# Designing a minibinder for a DUF1311 domain-containing protein

The target is a DUF1311 domain-containing protein from *Aliiroseovarius* sp.

Target sequence: MRIFLVVPFVFLTALPAHAQELVFSMRATDACIGDAAPGGEAACVGRSAEQCMIDSEGGGSNLGASLCYRKESEAWDARLNAWYREALREAREADADMEGMSFTPPSQEEALRRMQRAWIAFRDAKCEHVASLYQGGTGAGPASAECQMYETGVQAIYLRRLLNEEY

Starting binder: DSEEKLQIEIIKSEISALLNKIFQKVFVEQDDEEEREKEEEQYEKLYKKYKKYSAEGNLEKLKELFEEAKEVLAKLNKQ

The predicted pose of the binder on its target:
Amino acid sequence: MRIFLVVPFVFLTALPAHAQELVFSMRATDACIGDAAPGGEAACVGRSAEQCMIDSEGGGSNLGASLCYRKESEAWDARLNAWYREALREAREADADMEGMSFTPPSQEEALRRMQRAWIAFRDAKCEHVASLYQGGTGAGPASAECQMYETGVQAIYLRRLLNEEY
Amino acid sequence: DSEEKLQIEIIKSEISALLNKIFQKVFVEQDDEEEREKEEEQYEKLYKKYKKYSAEGNLEKLKELFEEAKEVLAKLNKQ
């Protein structure tokens, strides 16, 4: 006797043309930084991603969390790049001011670029290691995205502090 | 319309990711000063286009920019 169980298929292959839209802004992170004691700004990284997860439909899922982390990470990338370019300009000017001196100090530009190269390599390796701890589980994506967001935000804050200080 | 607005946001995010990779290749990784100066100028032109077309919501120009950025990154990766 053959029993055929007919399970109704919900047609999931026709996803709506509209991808899930995230509700994201940097406001929560920036408000936290504005209230932070000096040197405490790094603890604020991720506040906007957390708010994104609260405000967005499906934001608490692994996919939603991953996307929210990536949104804040992209904001930190933009800031990091802008502040790094400013730091480069200042380093080049400082090196140029030393031309024709009786000695040649270490290049500020070369040191900045070497630091940033090492930082990119470290961040990527660290976040790859973090993802590997999930052994291919569905938590690997959000964990890697959170790692990328945190490391990028901390480095951006460092570069901003560098620009605000005299040496 | 809402579909076009979504397409604009998606492509802006994809261009932003490409520009970030180009930035790292040019400003961080390129050691040859003469090549770096040329590449920095090229990046600045791409970034200005990105800001302009994003502000205008010009989907057609954003699609052109996406392809241009992909070609630039591909050339940088061959070095």

Every structure and binding outcome here is a computed prediction, not a measurement.

## Candidate 1

Does asparagine in place of the binder's Glu3 disrupt association with the target? No, predicted association is essentially unaffected. Neither side chain makes steady contact from this spot early in the first helix. The starting design remains the incumbent.

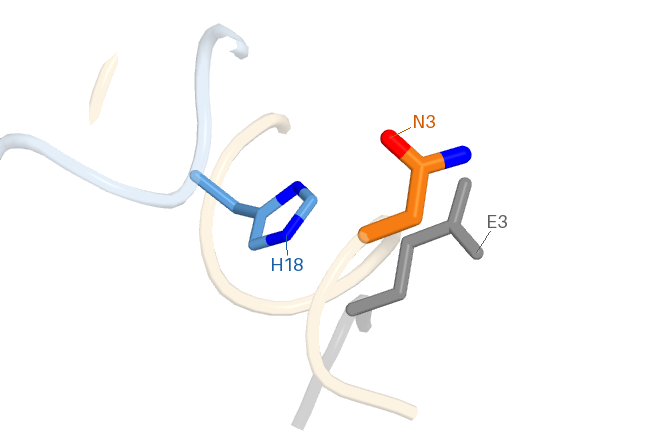
Asparagine in place of Glu3 near target His18, with the old side chain gray, the new one orange and target residues blue. These views use one predicted model apiece and draw its polar contacts as dashes; the text follows the consensus of the predictions, so the two can differ.

## Candidate 2

Suppose phenylalanine stood in place of the binder's Asp31. Would this be a poorer binder? Yes, it is predicted to be poorer. This loop aspartate forms salt bridges with target Arg113 and Arg117, which an uncharged ring cannot do. That is the likely cause, though the new complex cannot be modelled reliably.

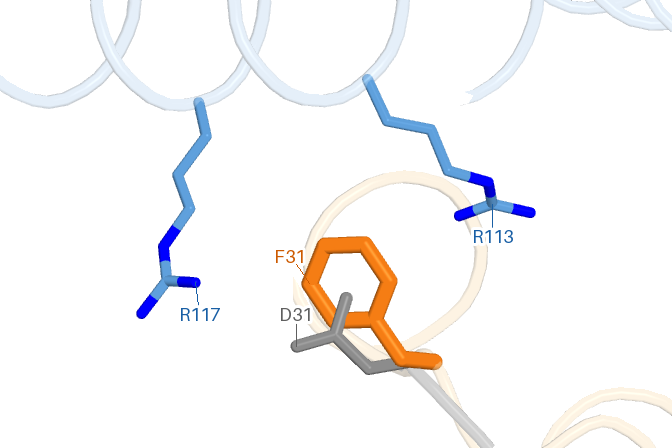
Phenylalanine in place of Asp31, with target Arg113 and Arg117.

## Candidate 3

If glutamine were put in place of the binder's Leu6, would binding suffer? Yes, predicted binding suffers. The first-helix leucine only grazes target Glu21, and glutamine holds no steady contact, so local contacts explain little. Farther away, binder Phe27 loses touch with target Arg85, and binder Arg36 with target Glu109.

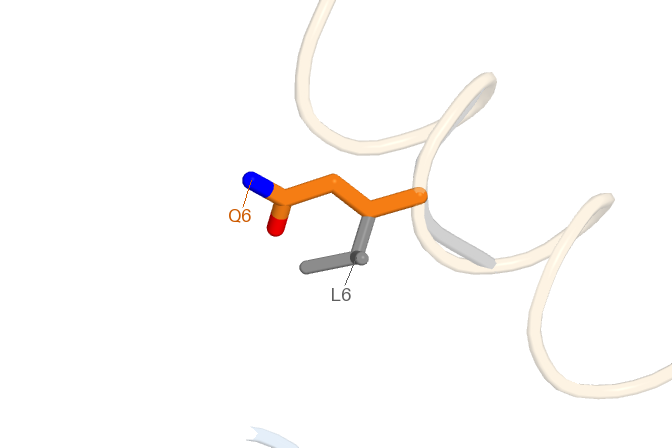
Glutamine in place of Leu6, with the old binder laid onto the new pose and no target residue close enough to draw.

## Candidate 4

With methionine in place of its Arg36, does the binder gain or lose affinity? It gains predicted affinity and becomes the incumbent. The second-helix arginine pairs with target Glu109 but sits close to the target's positive Arg92 and Arg113. Neutral methionine rests against Arg92, plausibly relieving that repulsion.

The binder also shifts, so the gain may not be purely local. Its Lys5 pairs with target Glu21, its Leu6 meets target Leu63, and its Lys12 nears the like-charged target Lys71. Binder Ser13, Asp31 and Glu40 lose their links to target Glu74, Arg113 and Arg92, respectively.

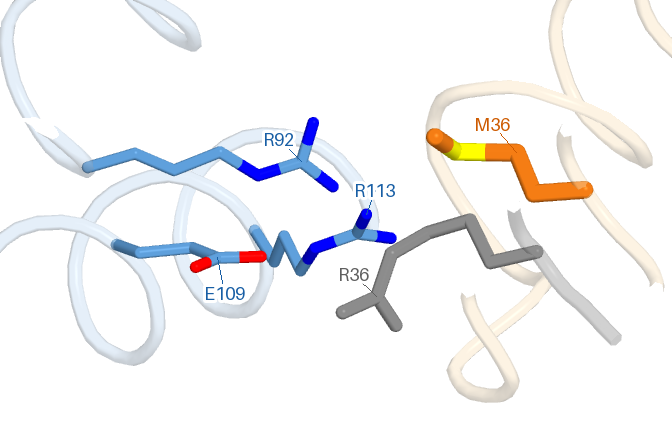
Methionine in place of Arg36, with target Arg92, Glu109 and Arg113.

## Candidate 5

How does a binder with leucine in place of Glu3 compare with the incumbent? It is predicted to bind about as well, and the swap is set aside. Like glutamate and asparagine, leucine finds no lasting partner here.

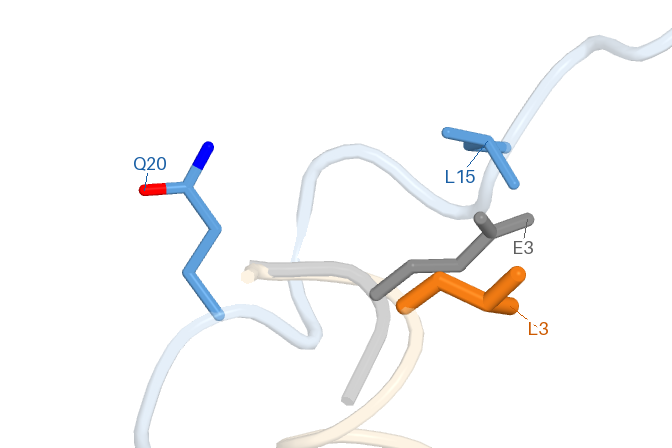
Leucine in place of Glu3, with target Leu15 and Gln20.

## Candidate 6

What does valine in place of the binder's Glu29 do to complex formation? It is predicted to leave it much the same, so the incumbent stays. At the end of the first helix, both residues merely brush target Arg113 and Arg117, suggesting that this charge contributes little.

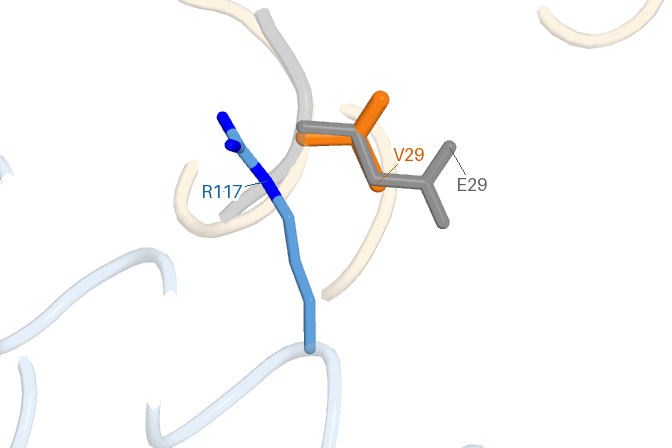
Valine in place of Glu29, with target Arg117.

## Candidate 7

Does asparagine in place of the binder's Glu44 disrupt association? No, modelled association barely changes, and the swap is not kept. A salt bridge from the second helix to target Arg85 becomes a hydrogen bond, apparently an adequate substitute.

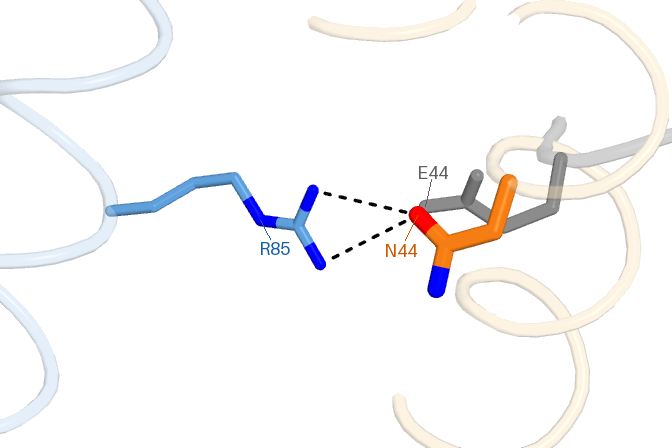
Asparagine in place of Glu44, with target Arg85.

## Candidate 8

Suppose the binder had alanine in place of Glu9. Would it bind less well? Yes, weaker binding is expected. The first-helix glutamate forms a salt bridge with target Lys71, whereas short, uncharged alanine makes no steady contact. Losing that pairing probably accounts for the decline.

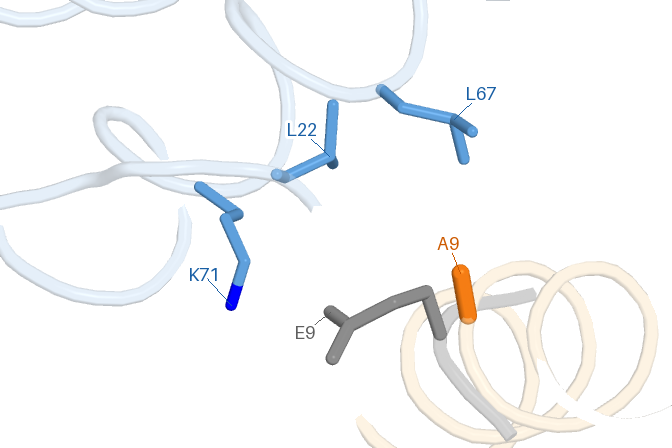
Alanine in place of Glu9, with target Leu22, Leu67 and Lys71.

## Candidate 9

If serine were put in place of the binder's Asp1, would binding suffer? No, predicted binding holds steady, and the incumbent is retained. Neither residue engages the target consistently from the tip of the chain.

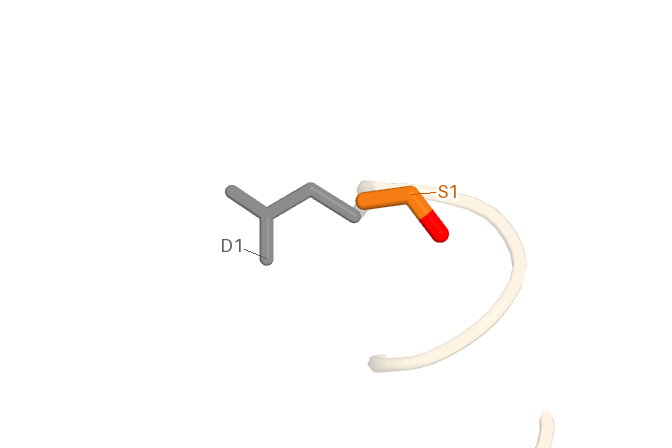
Serine in place of Asp1, with no target residue close enough to draw.

## Candidate 10

Is affinity gained or lost with lysine in place of the binder's Phe27? Predicted affinity falls sharply. The first-helix ring lies against target Tyr84 and Arg85, while its backbone hydrogen-bonds to target Arg113. The lysine variant's placement is uncertain, but it presumably sacrifices that packing and brings positive charge toward the arginines.

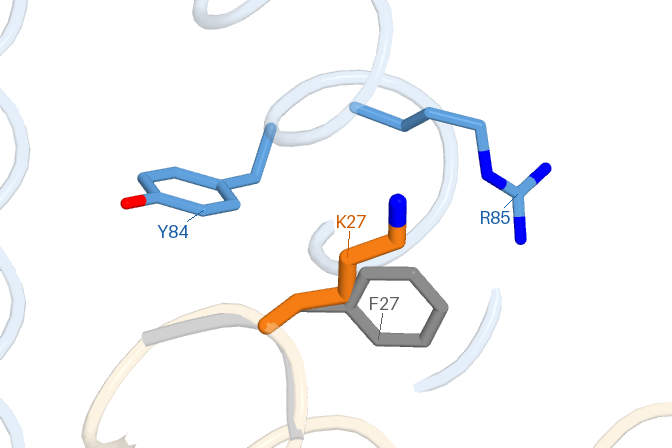
Lysine in place of Phe27, with target Tyr84 and Arg85.

## Candidate 11

How does a binder with aspartate in place of Glu40 compare with the incumbent? Its computed binding is about equal, so glutamate stays. This second-helix residue now pairs with target Arg85, and the shorter acid preserves the salt bridge.

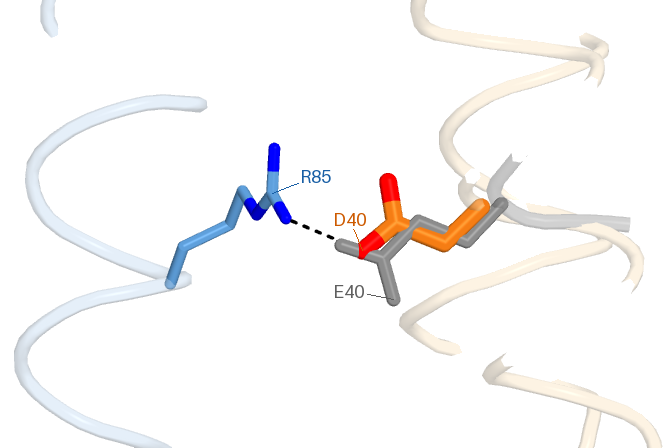
Aspartate in place of Glu40, with target Arg85.

## Candidate 12

What effect does aspartate in place of the binder's Asn20 have on complex formation? Formation is predicted to be disfavoured. In the first helix, asparagine sits against target Asp77 and hydrogen-bonds to target Asn81. Aspartate gains a salt bridge with target Arg123, but losing the hydrogen bond and bringing negative charge near Asp77 seem to outweigh it.

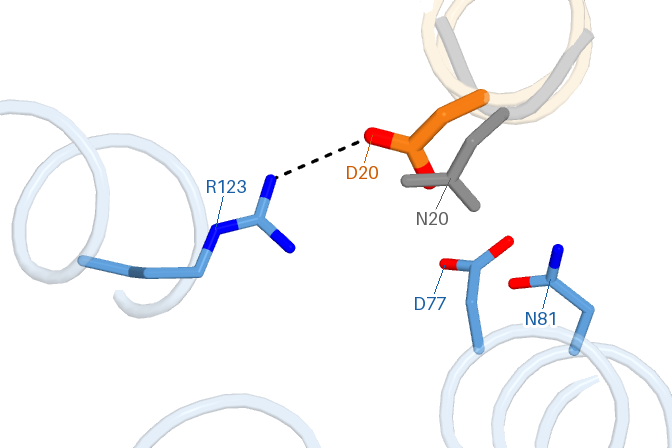
Aspartate in place of Asn20, with target Asp77, Asn81 and Arg123.

## Candidate 13

Does leucine in place of the binder's Asn20 disrupt association? Yes, predicted association is severely disrupted. Leucine still touches target Asp77 but cannot hydrogen-bond to target Asn81. Both swaps here lose that bond, suggesting that it matters, and leucine offers no salt bridge in compensation.

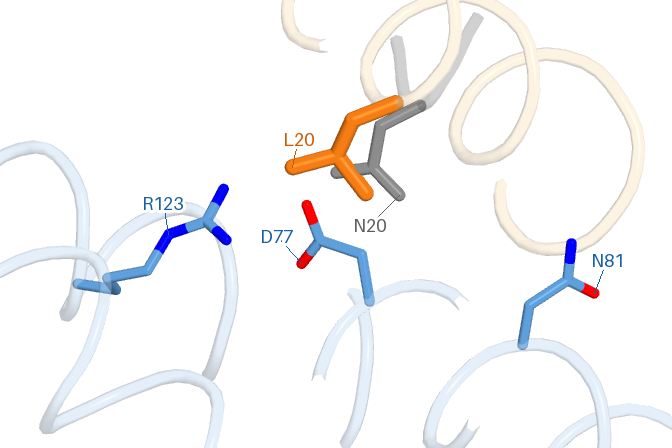
Leucine in place of Asn20, with target Asp77, Asn81 and Arg123.

## Candidate 14

Suppose arginine stood in place of the binder's Gln24. Would this be a poorer binder? Yes, it is predicted to be far poorer. The first-helix glutamine nestles against target Ile120. No trustworthy arrangement emerges with arginine, whose bulk and positive charge may be unwelcome so near target Arg123.

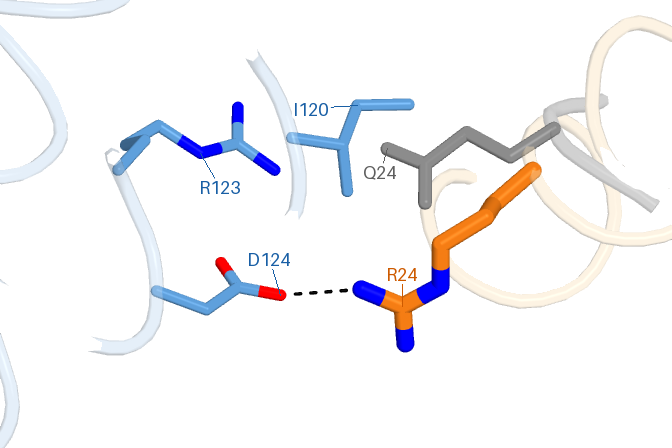
Arginine in place of Gln24, with target Ile120, Arg123 and Asp124.

## Candidate 15

If glutamate were put in place of the binder's Gln24, would binding suffer? No, predicted binding improves greatly, making this the incumbent. Similar in shape to glutamine, glutamate keeps the contact with target Ile120 and adds a salt bridge to target Arg123. The opposite outcome with arginine supports charge as the explanation.

Elsewhere, binder Ile10 meets target Leu63, and binder Lys21 pairs with target Asp124, although it also approaches the like-charged Arg123.

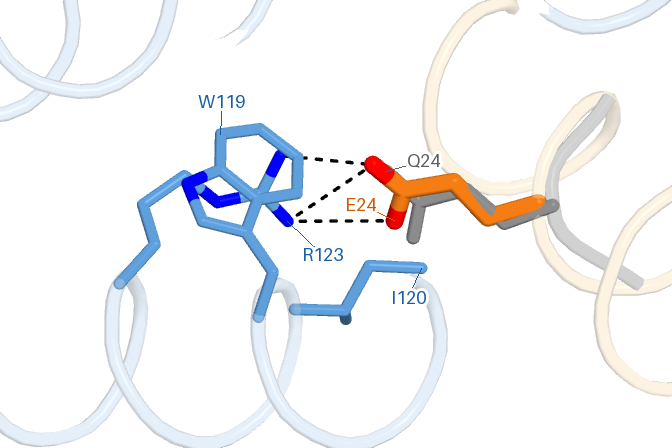
Glutamate in place of Gln24, with target Trp119, Ile120 and Arg123.

## The resulting design

The best design carries methionine in place of Arg36 and glutamate in place of Gln24. It is predicted to bind far better than the starting design, with a confidently modelled interface.

Final binder: DSEEKLQIEIIKSEISALLNKIFEKVFVEQDDEEEMEKEEEQYEKLYKKYKKYSAEGNLEKLKELFEEAKEVLAKLNKQ

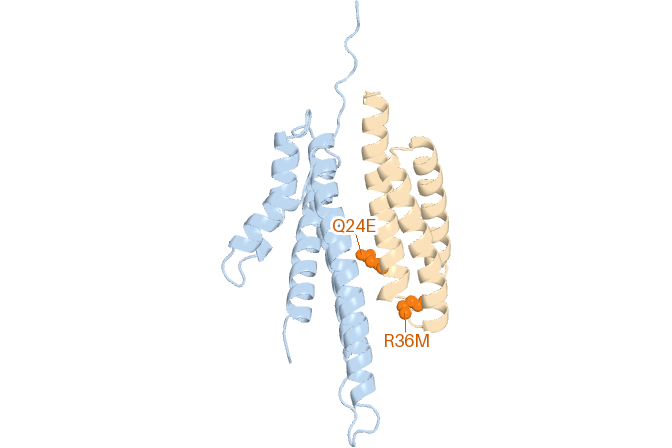
The whole final complex, with the target pale blue, the binder pale orange and the side chains that differ from the start as orange spheres.

## What this target wants from a binder

The predictions favour a binder whose first helix carries most of the interface, with acids facing the target's positive residues: Glu24 for target Arg123, Glu9 for target Lys71 and, in the following loop, Asp31 for target Arg113 and Arg117. Binder position 20 favours a neutral amide that hydrogen-bonds to target Asn81.

Nonpolar side chains supply the packing. Binder Phe27 lies against target Arg85, and Leu6 against target Leu63. Binder Ile10, Phe23 and Val28 also contribute contacts, though no swap tests them.

On the binder's second helix, position 36 favours methionine over arginine, although methionine shows no steady contact in the final model. Opposite target Arg85, position 40 accepts either acid and position 44 an acid or an amide. Positions 1, 3 and 29 tolerate the swaps tried.

The predictions argue against positive charge at binder positions 24, 27 and 36, aspartate or leucine at 20, glutamine at 6, and removing the acids at 9 and 31.